# Side-chain swaps at a nanobody interface with dTMP kinase

The target was a bacterial dTMP kinase: MEKRLLKKGLLLAFEGIDGAGKTTQAERLHRLLAEDGWDVIRSKEPTDGQWGLKLRESATAGRLSPQEELDLFIRDRKEHVDTLLDPALRRGQIVIVDRYYFSTAAYQGARGFDPEKILQMNEEFAPPPDLLVFLRCGA

The starting nanobody, numbered sequentially along its chain: QVQLQESGGGLVQAGGSLRLSCAVSGITFSKAWMYWYRQAPGKQRELVAIISSGDITFYADSAKGRFTISRDNTKNTVYLQMDNLKPEDTAVYYCNALLKINSYWGQGTQVTVSS

Predicted complex (target, then binder):
Amino acid sequence: MEKRLLKKGLLLAFEGIDGAGKTTQAERLHRLLAEDGWDVIRSKEPTDGQWGLKLRESATAGRLSPQEELDLFIRDRKEHVDTLLDPALRRGQIVIVDRYYFSTAAYQGARGFDPEKILQMNEEFAPPPDLLVFLRCGA
Amino acid sequence: QVQLQESGGGLVQAGGSLRLSCAVSGITFSKAWMYWYRQAPGKQRELVAIISSGDITFYADSAKGRFTISRDNTKNTVYLQMDNLKPEDTAVYYCNALLKINSYWGQGTQVTVSS
Repeated sequence: MEKRLLKKGLLLAFEGIDGAGKTTQAERLHRLLAEDGWDVIRSKEPTDGQWGLKLRESATAGRLSPQEELDLFIRDRKEHVDTLLDPALRRGQIVIVDRYYFSTAAYQGARGFDPEKILQMNEEFAPPPDLLVFLRCGA
Repeated sequence: QVQLQESGGGLVQAGGSLRLSCAVSGITFSKAWMYWYRQAPGKQRELVAIISSGDITFYADSAKGRFTISRDNTKNTVYLQMDNLKPEDTAVYYCNALLKINSYWGQGTQVTVSS
């Protein structure tokens, strides 16, 4: 069955804390778009690439400075953009990404970085999402 | 062919200053993110400073307030101005360029701070 493609792909980002229903809503949206015939894929950050693995290892070892941790998030995202996001968007695909650079700004902001500087530096290389879905825990 | 060549290292007394330079060829320098790292004897290499292609900077805590990273895209060169140097700043300092997913390293320059 031929999949529907766009002239320019769409990037949909899901943000929020663990347990906010982010994965469930992303899966639901993926299914609905696929059932409507769109070429849609899912991805996540940190990725399972070399830099994402280092981030997970550092979380258990606790040895990275905040600046080194930020650098690993950036390197992971640069690889993700270059190898997956940009090519998929150029092909006219819809990409649903679980966490993006807004999570980095929030996390690193709590660690004393200027969140606006983090957003600006990511915008140098990362495509902005066409839709940002920010999920909050229900009160 | 990518080349990164550091210079400006040397011996300096505590409290003094040095300016390191790293001349870069073989890549589109204006799009590269530039880094300074250092490695003291018997220690792991550590990040000192970052400057993005958009001139956004970040510093390790050990460098903050004393070191300044800057770049000149017309000369394809990144700098590290190091002020109020301390003996614990003694290390080989390395320049690193990140362009997309590719990372390139210089050979390093020795900085020795005497008490």

No experiment stands behind these structures or binding outcomes; all are predictions.

## The binder loops facing Arg75 and Glu124

It was through Ile50 to Asn, Asn96 to Leu and Leu98 to Phe that the binder was first modified, and its predicted affinity fell steeply. In CDR3, Asn96 had hydrogen-bonded to the target's Arg75, while Leu98 lay against Arg75 and Lys78; Ile50, in CDR2, only grazed target Asp71. The variant could not be placed reliably. Leucine's side chain cannot accept a hydrogen bond, which may have mattered, but the three swaps could not be separated.

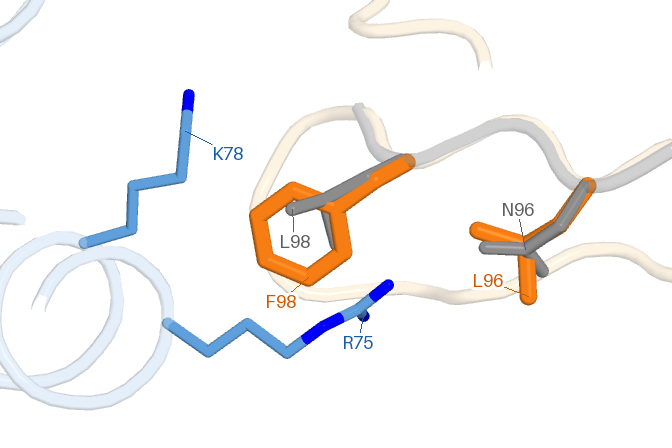
Leu98 to Phe and Asn96 to Leu overlaid on the earlier pose near target Arg75 and Lys78, with old side chains gray, new ones orange and target residues blue. Only one of the repeated predictions is pictured each time, with dashes for its possible hydrogen bonds; the text follows the consensus of the predictions, so the two can differ.

The variant with Trp33 to Gln, Ser53 to Arg and Tyr59 to Gln showed a large loss in predicted affinity and no dependable binding mode. Trp33, in CDR1, had covered the target's Ile74, Lys78, Met121 and Phe125 and hydrogen-bonded to Glu124. In CDR2, Ser53 had also bonded to Glu124, and Tyr59 had made a backbone hydrogen bond with target Gln67. Placing polar glutamine over a largely hydrophobic patch was one plausible cause.

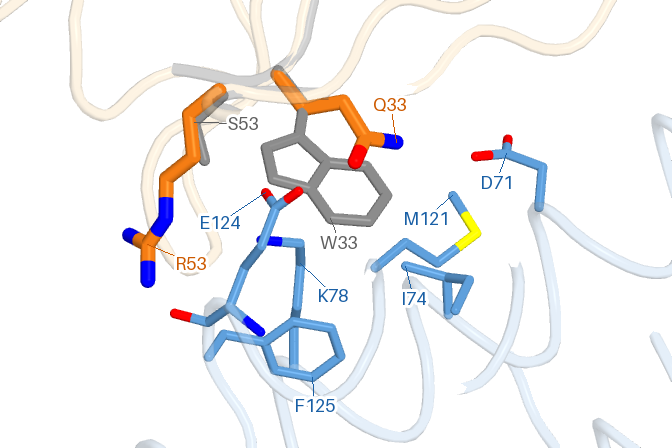
Trp33 to Gln and Ser53 to Arg overlaid on the earlier pose near target Ile74, Met121, Glu124 and Phe125.

Gly54 to Gln, compared with the current lead (still the starting design), produced looser predicted binding. The glycine's backbone had hydrogen-bonded to target Glu124. Glutamine merely rested against that residue, as binder Trp33 now also did. Glycine permits backbone shapes that other residues resist, and this stretch of CDR2 may have needed one to make the bond.

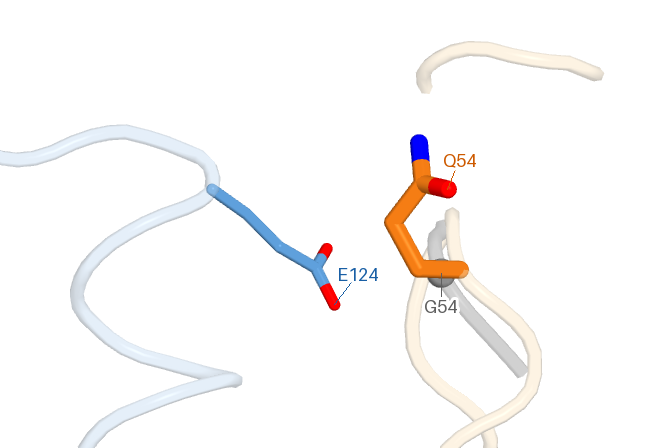
Gly54 to Gln beside target Glu124.

Next came Ser53 to Gln, and predicted affinity worsened. The backbone hydrogen bond to target Glu124 survived, but the side-chain bond gave way to simple contact. Binder Tyr35 gained contact with target Arg75 without making up the difference. Serine's short reach probably positioned its hydroxyl for the carboxylate in a way a longer side chain could not match.

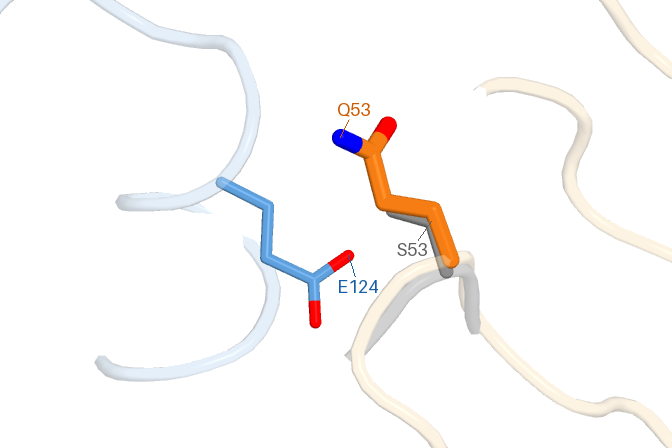
Ser53 to Gln beside target Glu124.

## CDR3 and the target's Asp82

If tested, Ile101 to His should come out ahead of the current lead, according to the prediction. Isoleucine had lain against the target's acidic Glu79 and Asp82. Histidine kept both contacts, reached Thr83 and hydrogen-bonded to Asp82, so a polar ring seemed a reasonable fit for this surface. Binder Trp33 and Tyr35 also gained contact with target Glu124 and Arg75, respectively, so the benefit need not have been local. The swap was carried forward.

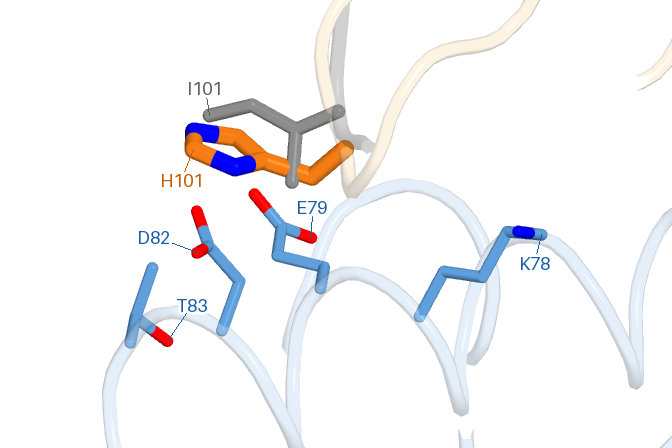
Ile101 to His among target Lys78, Glu79, Asp82 and Thr83.

## The surface around Met121 and Glu124

Relative to the current lead, Trp33 to Tyr, Ser52 to His and Ser53 to Lys made the predicted interaction far weaker, leaving no credible pose. All three original side chains had hydrogen-bonded to target Glu124. Enlarging both CDR2 serines may have crowded that site, so the result said little about tyrosine itself.

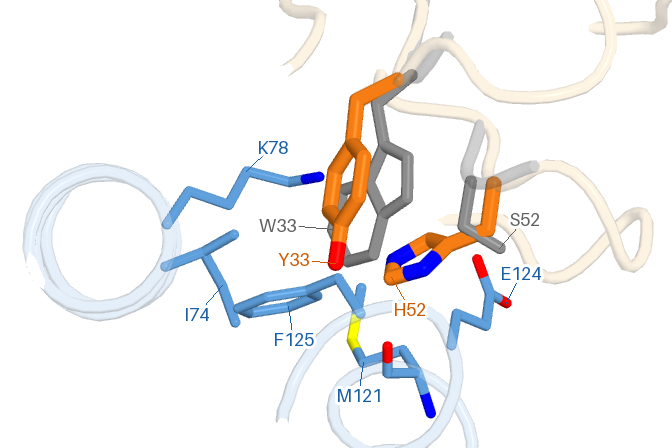
Trp33 to Tyr and Ser52 to His overlaid on the earlier pose near target Met121, Glu124 and Phe125.

The binder was then modified through Gly54 to Leu, and its predicted affinity dropped sharply. The model no longer settled on a complex. As with glutamine, a side chain here probably disturbed the backbone bond to target Glu124, and leucine would also have put a hydrophobic group beside the charge.

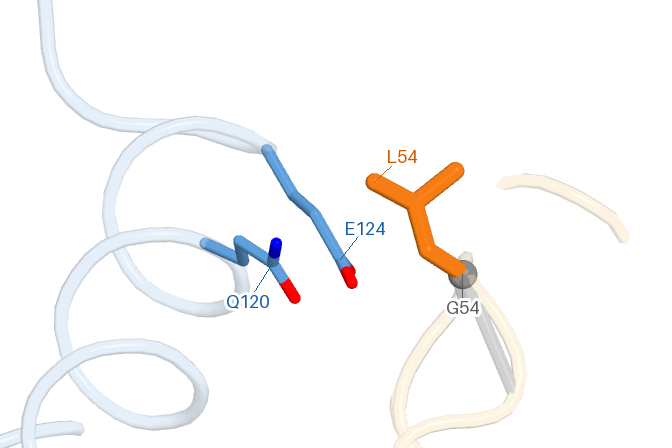
Gly54 to Leu overlaid on the earlier pose near target Gln120 and Glu124.

The variant combining Trp33 to Phe, Asp55 to Ser and Lys100 to Arg showed a gain in predicted affinity. Phe33 still covered the target's Ile74, Lys78, Met121 and Phe125, although it gave up tryptophan's contact and hydrogen bond with Glu124. In CDR2, Asp55 had made no lasting contact, whereas Ser55 brushed Glu124 and removed a negative charge from its neighborhood. In CDR3, Arg100 added a salt bridge to the contact lysine had made with target Asp82.

Elsewhere, binder Leu47 lost contact with target Glu68, and binder Phe58 with target Lys117. Better charge matching could explain the net gain, but no single swap could be credited. All three joined His101 in the current lead.

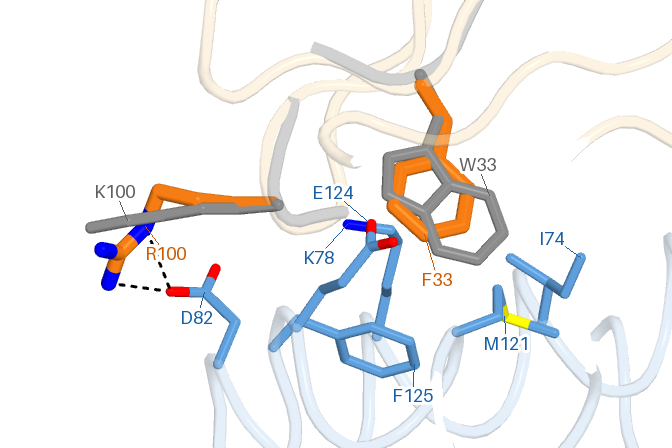
Trp33 to Phe and Lys100 to Arg with target Ile74, Lys78, Asp82, Met121, Glu124 and Phe125.

Ser52 to His alone, compared with the current lead, produced much looser predicted binding. Histidine still hydrogen-bonded to target Glu124 and added contact with Met121. However, binder Ser53 and Gly54 both lost their backbone bonds to Glu124, and Ile56 lost contact with Met121. The ring apparently displaced the loop, preserving its own bond at its neighbors' expense. This swap might also have sufficed to undermine the earlier variant containing Tyr33.

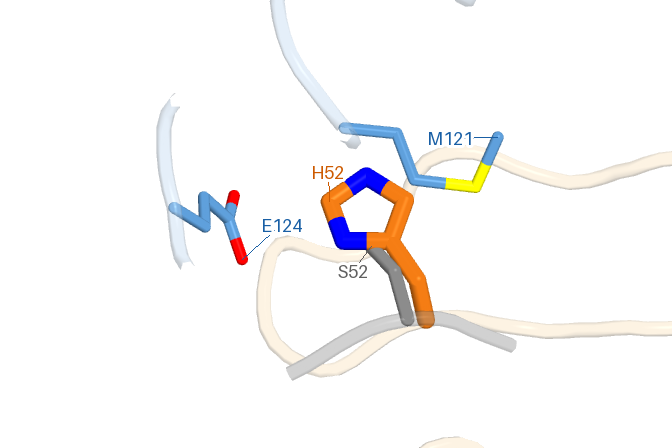
Ser52 to His beside target Met121 and Glu124.

Phe33 to Val, Ser52 to Phe and Tyr59 to Ser followed, and predicted affinity worsened greatly, with no reliable pose. Valine offered little cover for the target patch around Met121 and Phe125, while phenylalanine brought bulk and no hydroxyl to Glu124. Either could have contributed. Tyr59 had bonded to target Gln67 through the backbone, leaving that swap's role unclear.

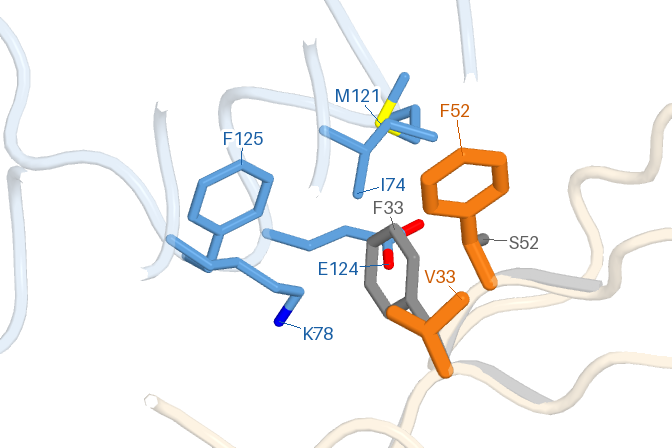
Phe33 to Val and Ser52 to Phe overlaid on the earlier pose near target Ile74, Met121, Glu124 and Phe125.

## The target helix from Asp71 to Thr83 and its neighbors

A variant with Phe33 to Leu, Ile50 to Leu and Arg100 to Lys would be expected to come out behind the current lead. Leu33 reached only target Lys78, abandoning Ile74, Met121 and Phe125, and Lys100 touched Asp82 without the salt bridge. Position 50 shifted its faint contact from target Asp71 and Ile74 to Met121. Binder Ser52 and Phe58 picked up contacts with Met121 and Lys117, respectively. The pattern suggested that the aromatic ring and the salt bridge were useful, without separating their contributions.

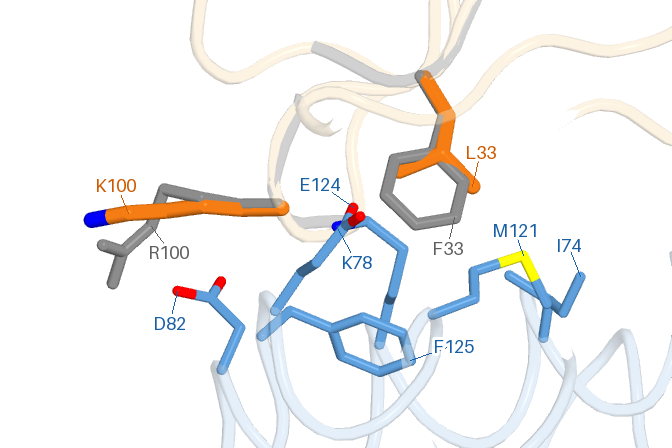
Phe33 to Leu and Arg100 to Lys with target Ile74, Lys78, Asp82, Met121 and Phe125.

Relative to the current lead, His101 to Ile left the predicted interaction about as strong as before. The reversal removed the hydrogen bond to target Asp82 and the contact with Thr83. Meanwhile, framework Leu47 gained contacts with target Glu68 and Asp71 and a backbone bond to Gln67, as binder Tyr59 lost its own. Histidine's earlier advantage thus seemed to depend on context, perhaps because Arg100 now engaged Asp82. The current lead kept His101.

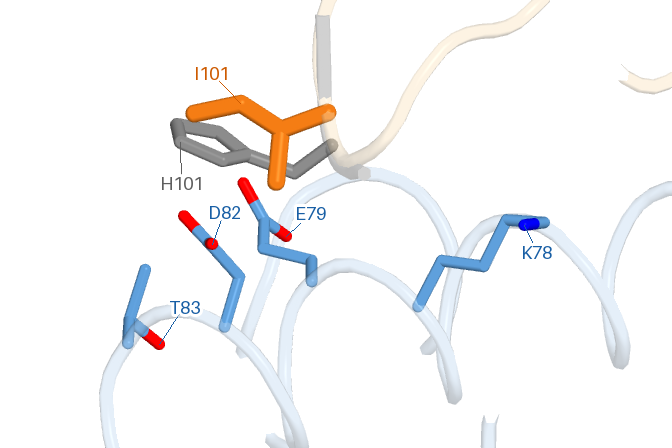
His101 to Ile among target Lys78, Glu79, Asp82 and Thr83.

Through Ser52 to Arg, Ile56 to Pro and Ser103 to Phe the binder was modified again, and its predicted affinity fell heavily. No convincing complex emerged. Ile56 had lain against the target's Lys117, Gln120 and Met121, while Ser103, in CDR3, had only skimmed Arg75. Although arginine complements Glu124 in charge, it was probably too large for position 52, and proline may have further distorted CDR2.

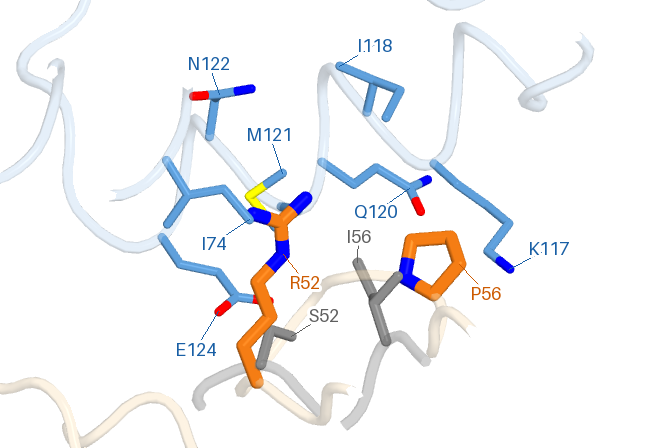
Ile56 to Pro and Ser52 to Arg overlaid on the earlier pose near target Lys117, Gln120, Met121 and Glu124.

The variant carrying Phe33 to Gln, Ile56 to Phe and Leu98 to Arg showed a severe loss in predicted affinity and could not be placed with confidence. It again removed the aromatic ring at position 33, and it enlarged the side chain facing target Lys117 and Met121. It also set a positive charge where leucine had lain against target Arg75 and Lys78. Lost hydrophobic contact, crowding and repulsion were all possible causes.

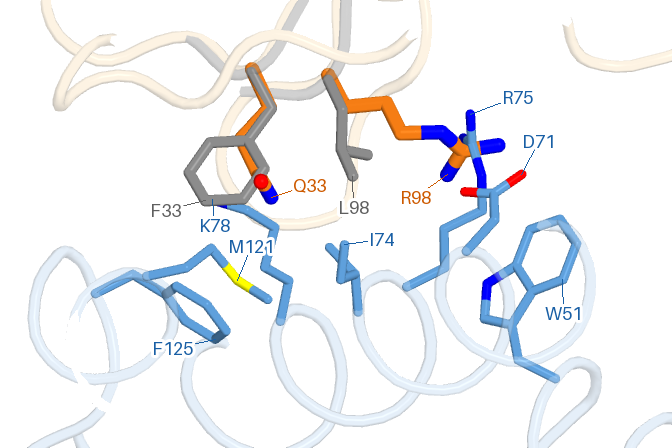
Phe33 to Gln and Leu98 to Arg overlaid on the earlier pose near target Ile74, Arg75, Lys78, Met121 and Phe125.

Tyr35 to Leu, compared with the current lead, produced far looser predicted binding and no trustworthy pose. This CDR1 tyrosine had hydrogen-bonded to target Asp71 and rested against both Asp71 and Arg75. Because the swap stood alone, it marked Tyr35 as important, probably for a combination of hydroxyl and ring that leucine lacks.

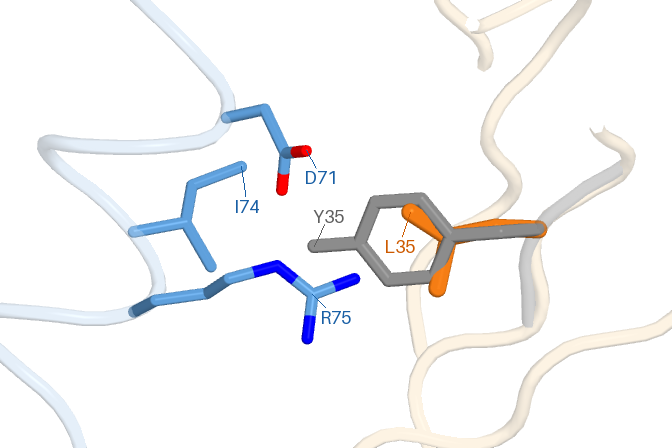
Tyr35 to Leu overlaid on the earlier pose near target Asp71, Ile74 and Arg75.

## The interface as a whole

The best design carried Trp33 to Phe, Asp55 to Ser, Lys100 to Arg and Ile101 to His. Its interface was modelled confidently, and its predicted binding was far better than the starting design's.

Its sequence was: QVQLQESGGGLVQAGGSLRLSCAVSGITFSKAFMYWYRQAPGKQRELVAIISSGSITFYADSAKGRFTISRDNTKNTVYLQMDNLKPEDTAVYYCNALLRHNSYWGQGTQVTVSS

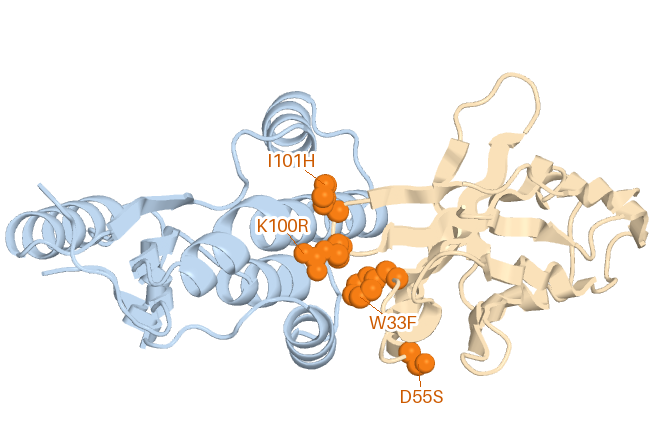
The final complex, with the target pale blue, the binder pale orange and side chains that differ from the start as orange spheres.

The predictions favored a compact CDR2 around target Glu124, with serines at binder positions 52 and 53 and glycine at 54. They favored tyrosine at 35 against target Asp71 and Arg75 and, on evidence from combined swaps, an aromatic ring at 33 over the target's Ile74, Lys78, Met121 and Phe125. Near target Asp82, arginine at 100 was associated with stronger predicted binding, while position 101 accepted histidine or isoleucine in the final background.

Other binder residues supported the modelled interface but were never varied alone. Tyr37 hydrogen-bonded to target Asp71 and Arg75, and Asn96 to Arg75. Ile56 and Phe58 supplied hydrophobic contact around target Met121, as Leu98 did along Arg75 and Lys78, while Thr57 and Tyr59 made backbone bonds with target Lys117 and Gln67.

The predictions argued against larger side chains at binder positions 52 to 54, even those able to hydrogen-bond, against leucine at 35 and, more tentatively, against non-aromatic residues at 33.